The target is a response regulatory domain-containing protein from Spirochaetota.

Target sequence: MTKSYLYRKILIIEDDEIFLKPLVKFLTTNQFQVNIANNALTGIDLQDNIKFDIIITDLRMEGMSGAEAITKISAKYPDSKIIVVSGFVKEDEEFKQIKNNTQVCAVYEKPVDFNELLDKIKESL

Starting antibody Fv, with each chain numbered sequentially: VH: QVQLQQWGAGLLKPSETLSLTCGVYGESFRGRIWSWVRQPPGKRLEWIGEIYGDGRTDYHPSLKSRVTISLDMSKNQFSLNLTSVTAADTAVYFCARVNIFLEFGSFPWGQGTLVTVSS VL: DIQMTQSPSFVSASVGDRVTITCRASQGIFNFLAWYQQKPGKAPKLVIYAASNLQSGVPSRFSGSGSGTEFTLTISSLQPEDFATYYCQHAVSYNSFGQGTKLEIK

Predicted starting complex, target first:
Amino acid sequence: MTKSYLYRKILIIEDDEIFLKPLVKFLTTNQFQVNIANNALTGIDLQDNIKFDIIITDLRMEGMSGAEAITKISAKYPDSKIIVVSGFVKEDEEFKQIKNNTQVCAVYEKPVDFNELLDKIKESL
Amino acid sequence: QVQLQQWGAGLLKPSETLSLTCGVYGESFRGRIWSWVRQPPGKRLEWIGEIYGDGRTDYHPSLKSRVTISLDMSKNQFSLNLTSVTAADTAVYFCARVNIFLEFGSFPWGQGTLVTVSS
Amino acid sequence: DIQMTQSPSFVSASVGDRVTITCRASQGIFNFLAWYQQKPGKAPKLVIYAASNLQSGVPSRFSGSGSGTEFTLTISSLQPEDFATYYCQHAVSYNSFGQGTKLEIK
């Protein structure tokens, strides 16, 4: 590990377990501290208690949408960086809500190359 | 509430194939992660491998050449096959759910099946 | 691969005692550490997840702490049903279990 990203904190807001586990394993192997939430409200609660450097979120979730979560987090935590990873970005009305948000650093459609995602995380830090 | 029940033959001869099945009851099998763990008599728990609800697998490197974990979506079951068994494979075998929202803690567990490989 | 080492291997204690069991990871694992209780002939029972979170239905006398490479399980006042073997686990990689700590009645 030549450049230290040790202890840089990532929150993942995602309810798809079979997507989520490989991603957490990948990021943990790359020495990030990773927290997970399966819904937006839990994710916001975690952000209120732990200041995350990067937030990776889906747009489609039960309850509060990812777009609403992005709006709330970015308004309250202007230094946080947000990466969107979602299955149906181009058809999602929620994409329109967040496309001009300056804290949204990237938007990816699933499936995503984890090395590409890692490069973006490092750029955003 | 998810419950796991497991079954299969508990007595094998060397070189046979161990075959165990775990039935999943009470909730959907889809979208979840299921594992096999074993415990040789008097020794620590050993993770064997896991299967995702979409059929992807991940195995412990020391067992990878002999192990297969499979799904049967129509029966809501997953299975363990371990080929070319020896006395070293004698253990209690458990199925379990890997719960990522318990930070990969395993809950619930099946009841366990003792498999003895005779000489 | 991440190796998990527990200490002590064996604890002899009385009902009412406070017991602390330690688990060390060979490299940093943040909080991806679970504790299990196992009684003879039974499946392991999840007690603590994410290093410090108490699993539903587990008595509050159990607590976990630690982050990184050093973790502890504490039972604040032993009850007769607490005599068992305890295992730590790092589950992110290939599910590395510690070797266990057997807690026996004195």
């Amino acid at each position: 590990m030549t450049k230290s990203y040790l202890y840089r904190k990532i929150l993942i807001i995602e309810d798809d377990e079979i997507f989520l586990k490989p991603l957490v394993k990948f990021l943990t192997t790359n020495q990030f501290q990773v927290n997970i939430a399966n819904n937006a409200l839990t994710g916001i609660d975690l952000q209120d208690n732990i200041k995350f450097d990067i937030i990776i979120t889906d747009l489609r979730m039960e309850g509060m949408s990812g777009a609403e979560a992005i709006t709330k987090i970015s308004a309250k935590y202007p230094d946080s960086k947000i990466i969107v990873v979602s299955g149906f970005v181009k058809e999602d009305e929620e994409f329109k809500q967040i496309k001009n948000n300056t804290q949204v650093c990237a938007v990816y459609e699933k499936p995503v190359d984890f090395n590409e995602l890692l490069d973006k995380i490092k750029e955003s830090l | 509430q998810v419950q796991l029940q497991q079954w299969g033959a508990g007595l094998l001869k060397p070189s046979e194939t161990l075959s165990l099945t775990c039935g999943v009851y009470g909730e959907s099998f889809r979208g979840r992660i299921w594992s096999w763990v074993r415990q040789p008599p008097g020794k620590r728990l050993e993770w064997i491998g896991e299967i995702y609800g979409d059929g992807r697998t991940d195995y412990h490197p020391s067992l990878k050449s002999r192990v297969t974990i499979s799904l049967d979506m129509s029966k809501n079951q997953f299975s363990l096959n371990l080929t070319s068994v020896t006395a070293a494979d004698t253990a209690v075998y458990f199925c379990a759910r890997v719960n990522i929202f318990l930070e990969f803690g395993s809950f619930p567990w099946g009841q366990g099946t003792l498999v003895t490989v005779s000489s | 691969d991440i190796q998990m080492t527990q200490s002590p291997s064996f604890v002899s204690a009385s009902v009412g005692d406070r017991v602390t069991i330690t688990c060390r990871a060979s490299q940093g694992i943040f909080n991806f550490l679970a504790w299990y209780q196992q009684k003879p002939g039974k499946a392991p029972k999840l007690v603590i997840y994410a290093a410090s979170n108490l699993q539903s239905g587990v008595p509050s006398r159990f607590s976990g702490s630690g982050s990184g490479t050093e973790f502890t399980l504490t039972i604040s006042s032993l009850q007769p049903e607490d005599f068992a073997t305890y295992y730590c686990q790092h589950a992110v990689s290939y599910n590395s279990f510690g070797q266990g700590t057997k807690l026996e009645i004195k």

All structures and outcomes below are computed predictions, plausible but untested by experiment.

The first variant mutates heavy-chain Glu50 to Gln, Tyr52 to Met, Phe101 to Asp and Glu103 to Ile, for a large predicted loss in affinity. In the starting design, which serves as the baseline, Glu50 forms a salt bridge with target Lys21. Tyr52 rests against target Ile18 and Pro22, Phe101 against target Asn38, and Glu103 against target Ile36. The variant cannot be placed reliably on the target. Losing a charge pair and aromatic surface could explain this, but no single mutation can be blamed.

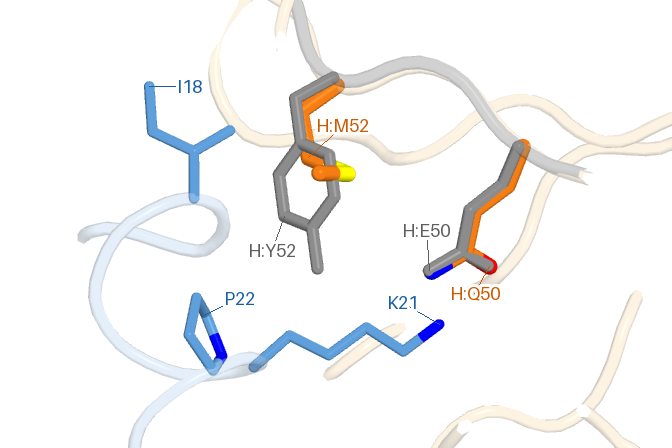
Heavy-chain Tyr52 to Met and Glu50 to Gln, overlaid on the baseline pose, with old side chains gray, new ones orange, and target Ile18, Lys21 and Pro22 blue. Each close-up shows one of several predicted models, with close polar atoms joined by dashes; only those that persist from model to model count as bonds in the text.

With heavy-chain Asp58 to His and Phe101 to Asn, the modelled complex seems far more loosely bound. Asp58 pairs with target Lys25 in the baseline, a salt bridge that histidine cannot reproduce, and asparagine offers target Asn38 less surface than a phenyl ring. No dependable binding geometry emerges, so both explanations remain inferences.

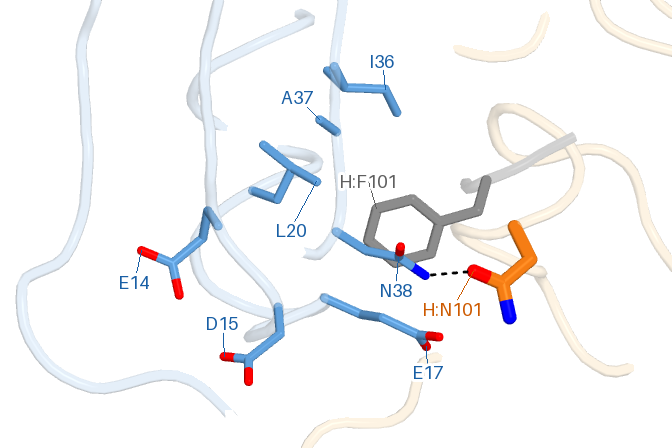
Heavy-chain Phe101 to Asn, near target Glu17, Leu20, Ile36 and Asn38.

Carrying heavy-chain Tyr52 to Asp, Arg56 to Asn and Phe104 to Leu, plus light-chain Phe30 to Trp, the binder is expected to attach much less firmly. The original heavy-chain residues cover target Ile18, Lys21, Pro22 and Val24, with Arg56 hydrogen bonding to the backbone of target Ile18. Light-chain Phe30 lies along target Gln33, Val34 and Asn35. Contacts with both helix and strand are thus at risk, although the variant's placement is too uncertain to show which fail.

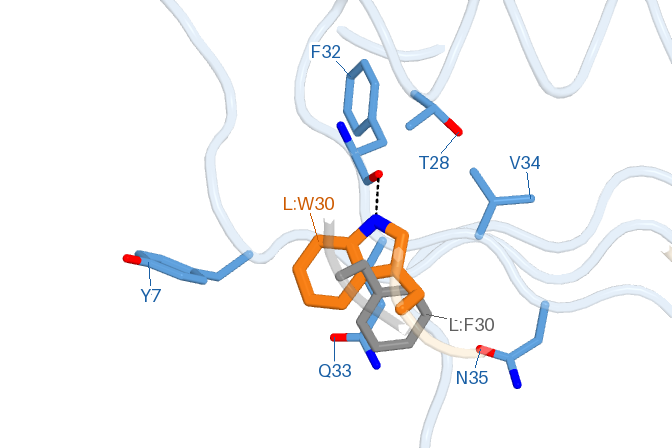
Light-chain Phe30 to Trp, beside target Gln33, Val34 and Asn35.

The next variant combines heavy-chain Arg32 to Met, Gly53 to Tyr and Glu103 to Tyr with light-chain Phe32 to Thr, and its predicted affinity is far below the baseline's. Heavy-chain Arg32 and Gly53 originally only graze the target, while Glu103 meets target Ile36. Light-chain Phe32 covers target Val24, Thr28 and Val34, a largely nonpolar patch that threonine may be too small to span. Without a credible model of the new complex, the cause stays open.

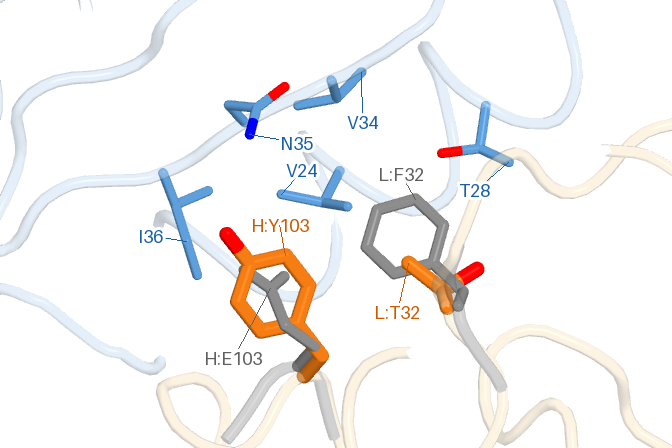
Heavy-chain Glu103 to Tyr and light-chain Phe32 to Thr, with target Val24, Thr28, Val34, Asn35 and Ile36.

Should heavy-chain Tyr52 to Ile be adopted, the target is predicted to be held more weakly. Isoleucine still touches target Ile18 but no longer reaches Pro22, and heavy-chain Glu103 loses contact with target Ile36. Aromatic rings often stack well against proline, so this lone mutation suggests that the site needs a broad, flat side chain and that hydrophobicity alone is insufficient.

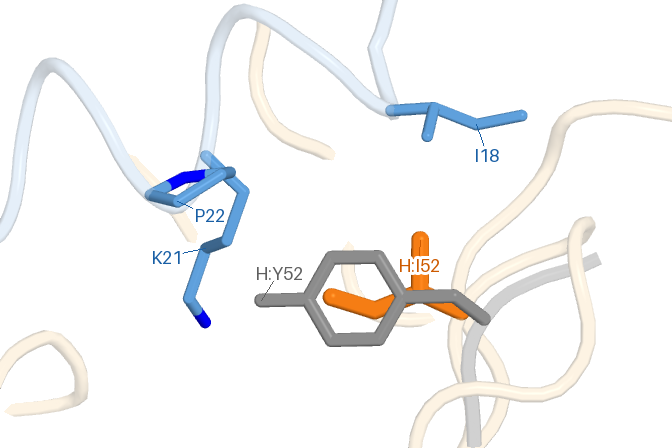
Heavy-chain Tyr52 to Ile, beside target Ile18, Lys21 and Pro22.

Pairing heavy-chain Val98 to Ile with light-chain Phe30 to Leu gives a large computed loss in affinity. Val98 sits against target Lys21, and Phe30 against the target strand from Gln33 to Asn35. Both mutations preserve hydrophobic character, yet the variant finds no convincing position. Crowding at the first site or lost ring surface at the second might be responsible.

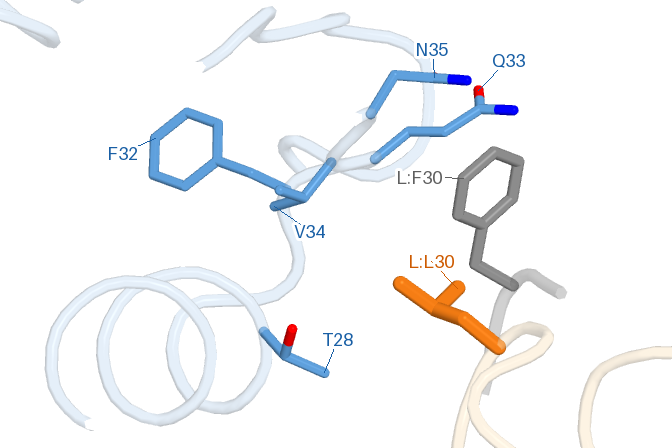
Light-chain Phe30 to Leu, near target Thr28, Gln33, Val34 and Asn35.

With heavy-chain Glu103 to Tyr alone, the modelled complex seems more tightly bound. Glutamate at this CDR-H3 position simply leans on target Ile36. Tyrosine lies against both target Asn35 and Ile36, and hydrogen bonds to Asn35 and the Ile36 backbone. Heavy-chain Phe101 also gains contact with target Ala37. A ring tipped with a hydroxyl appears well suited to a strand offering both packing surface and polar partners. The earlier loss involving this mutation therefore probably arose from the accompanying changes. This variant becomes the baseline.

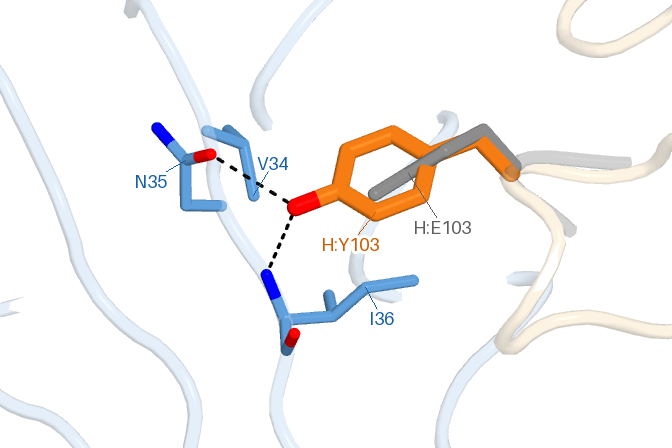
Heavy-chain Glu103 to Tyr, beside target Val34, Asn35 and Ile36.

Carrying heavy-chain Tyr103 to Phe and light-chain Ser93 to Gln, the binder is predicted to attach less firmly. Phenylalanine keeps the packing against target Asn35 and Ile36 but, lacking the hydroxyl, gives up the hydrogen bonds. Light-chain position 93 remains peripheral. Heavy-chain Phe101 also loses target Ile36, and light-chain Phe32 loses target Thr28. The missing hydroxyl is the likelier cause, though it is not tested alone.

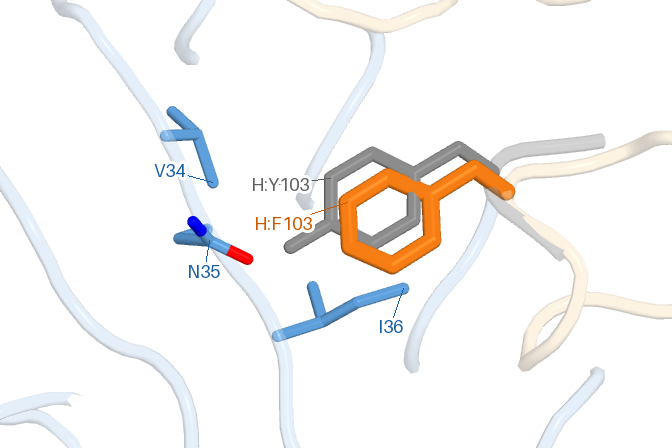
Heavy-chain Tyr103 to Phe, with target Val34, Asn35 and Ile36.

For heavy-chain Asp54 to Tyr together with Tyr103 to Phe, computed affinity is much lower than the baseline's. Asp54 contacts target Ile18, whereas Tyr54 finds no lasting partner. Phe103 retains target Ile36 but loses the hydrogen bonds and the packing against Asn35. Weakening separate parts of the interface at once may account for the size of the drop.

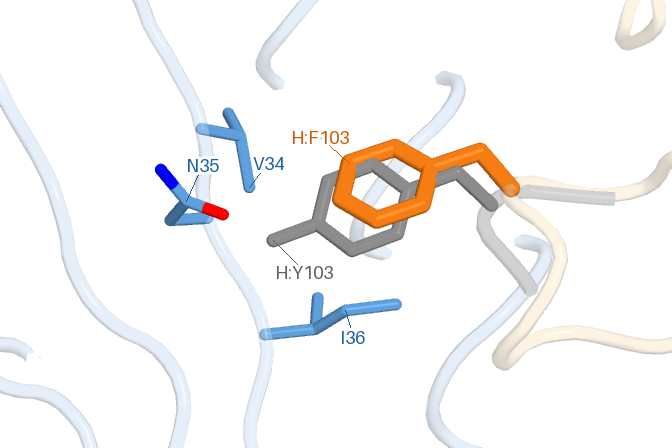
Heavy-chain Tyr103 to Phe, alongside target Val34, Asn35 and Ile36.

Should heavy-chain Gly31 to Lys and Ile100 to Met be adopted, the target is expected to be held more tightly. Gly31 in CDR-H1 hardly reaches the target, but Lys31 rests against target Asp16 and makes a backbone-to-backbone hydrogen bond with Glu17. Its positive charge may suit this acidic stretch. Met100 keeps isoleucine's contacts with target Glu17, Leu20 and Lys21, extends to Val24, and hydrogen bonds to Glu17 through its own backbone. A longer, flexible side chain plausibly follows the helix better. Light-chain Phe30 also gains target Tyr7, Gln31 and Phe32. The mutations share the credit, and both enter the baseline.

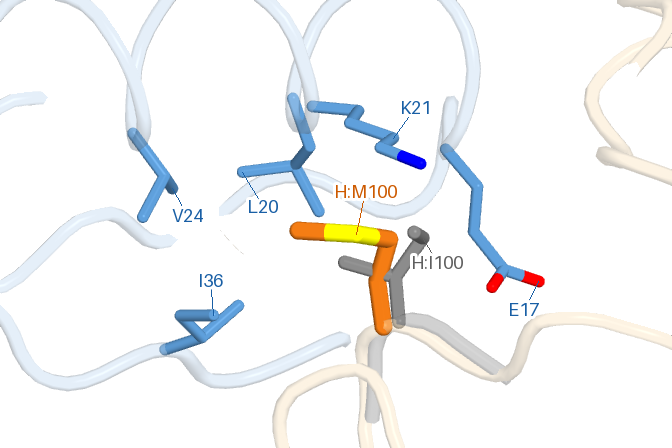
Heavy-chain Ile100 to Met, with target Glu17, Leu20, Lys21 and Val24.

A variant with heavy-chain Phe101 to Gly and Phe104 to Gly, plus light-chain Gln55 to His and Ser93 to Gly, shows a predicted gain in affinity. Phe101 spreads across target Asp15, Glu17, Leu20 and Ile36 through Asn38, whereas Gly101 uses its backbone to hydrogen bond with target Glu17 and Asn38. Gly104 gives up the ring's contacts with target Lys21 and Val24. Light-chain position 55 has no stable contact before or after, and position 93 still only brushes target Lys25.

Elsewhere, light-chain Phe32 gains target Ile36, while heavy-chain Arg32 loses a salt bridge to target Glu17 and heavy-chain Tyr52 loses target Lys21. With so much packing removed, the contacts do not fully explain the gain, although glycine may let CDR-H3 settle closer. All four mutations are carried forward.

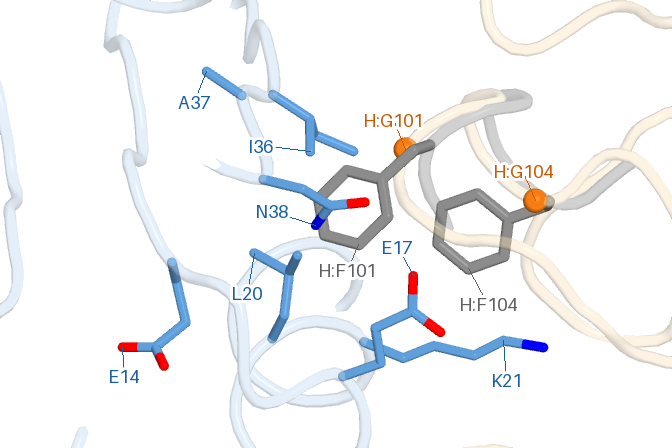
Heavy-chain Phe101 to Gly and Phe104 to Gly, near target Glu17, Leu20, Lys21 and Asn38.

With heavy-chain Asp54 to Tyr and Gly101 to Gln, the modelled complex seems more loosely bound. Tyr54 here keeps contact with target Ile18. Gln101 touches target Asn38 and hydrogen bonds to its backbone, but glycine's backbone bonds to target Glu17 and Asn38 disappear. Target Ile18 also loses packing from heavy-chain Ile33 and its hydrogen bond from heavy-chain Arg56, while light-chain Phe30 trades target Tyr7 for Val34. Either mutation could be responsible.

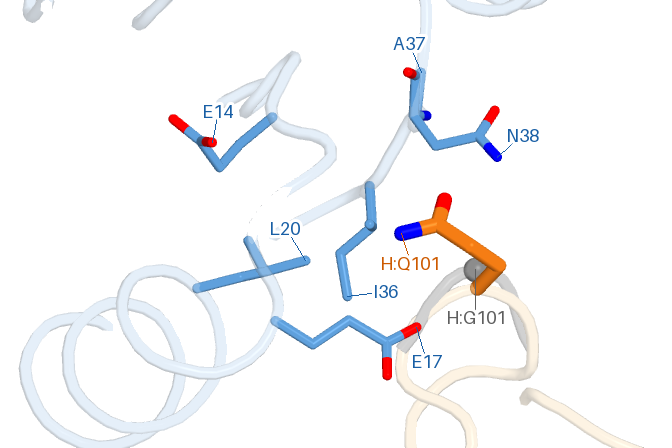
Heavy-chain Gly101 to Gln, near target Glu17, Ala37 and Asn38.

Carrying heavy-chain Gly53 to Arg and Tyr103 to Phe, the binder is expected to attach far less firmly. Gly53 only skims target Ile18, and arginine may be too bulky for this part of CDR-H2. Phenylalanine again removes the hydroxyl that engages target Asn35 and Ile36. No trustworthy arrangement of the complex is available to check either idea.

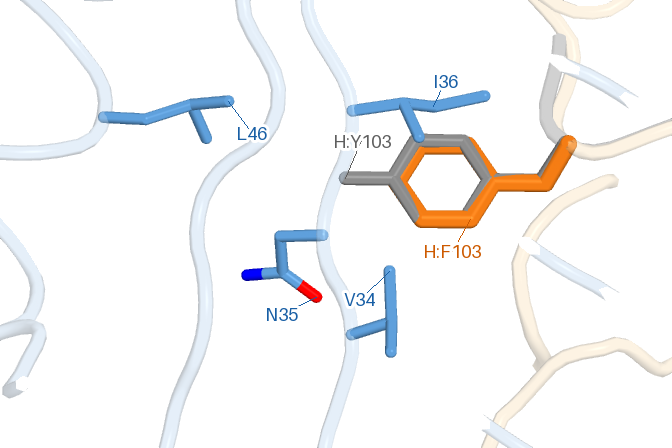
Heavy-chain Tyr103 to Phe, with target Val34, Asn35, Ile36 and Leu46.

For light-chain Asn95 to Thr, predicted affinity is similar to the baseline's. This CDR-L3 asparagine makes only glancing contact with target Lys21, and threonine has no persistent contact, so little appears to be at stake. The baseline keeps asparagine.

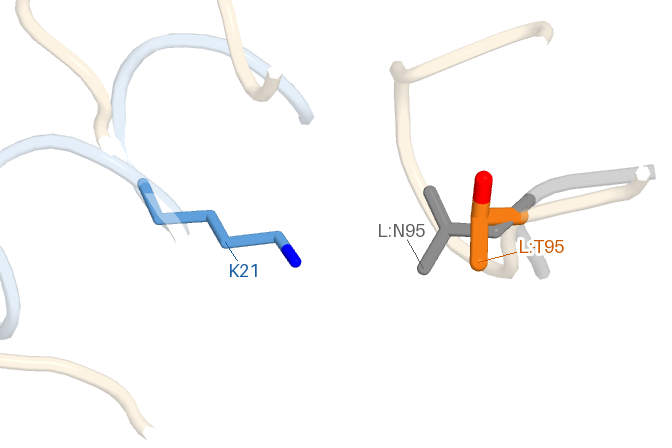
Light-chain Asn95 to Thr, near target Lys21.

The best design, predicted to bind far better than the start, carries heavy-chain Gly31 to Lys, Ile100 to Met, Phe101 to Gly, Glu103 to Tyr and Phe104 to Gly, with light-chain Gln55 to His and Ser93 to Gly.

Final sequence: VH: QVQLQQWGAGLLKPSETLSLTCGVYGESFRKRIWSWVRQPPGKRLEWIGEIYGDGRTDYHPSLKSRVTISLDMSKNQFSLNLTSVTAADTAVYFCARVNMGLYGGSFPWGQGTLVTVSS VL: DIQMTQSPSFVSASVGDRVTITCRASQGIFNFLAWYQQKPGKAPKLVIYAASNLHSGVPSRFSGSGSGTEFTLTISSLQPEDFATYYCQHAVGYNSFGQGTKLEIK

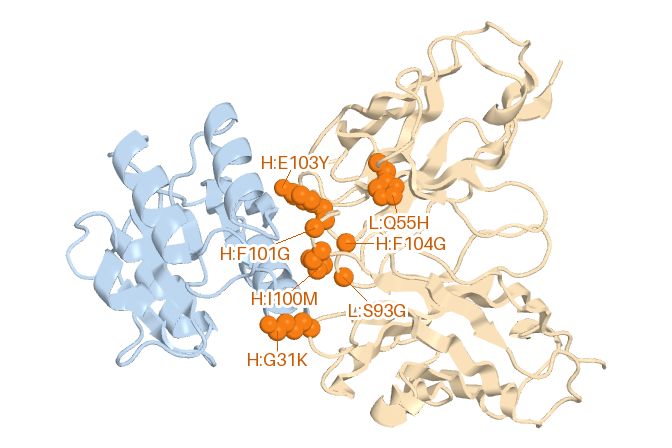
The whole final complex, with the target pale blue, the binder pale orange and side chains that differ from the start as orange spheres.

The predictions favor a binder that spans the target helix from Glu17 to Thr28 and the neighboring strand. The clearest preferences, each supported by a lone mutation, are for tyrosine at heavy-chain 103, packing and hydrogen bonding at target Asn35 and Ile36, and at heavy-chain 52, covering target Ile18 and Pro22. Combined mutations support heavy-chain Lys31 beside target Asp16, a flexible hydrophobic side chain at heavy-chain 100, and glycines at heavy-chain 101 and 104.

The favored design also matches the target's charges, with heavy-chain Arg32, Arg97 and Glu50 pairing with target Asp15, Glu17 and Lys21, respectively. Heavy-chain Ile33, Asp54 and Arg56 gather around target Ile18, and light-chain Phe30 and Phe32 supply aromatic surface around target Thr28. The predictions discourage trading the heavy-chain Tyr52 ring for isoleucine. Less certainly, because these changes occur only in combination, they argue against removing the heavy-chain Tyr103 hydroxyl, neutralizing heavy-chain Glu50, adding bulk at heavy-chain 53 or 54, or replacing either of those light-chain phenylalanines.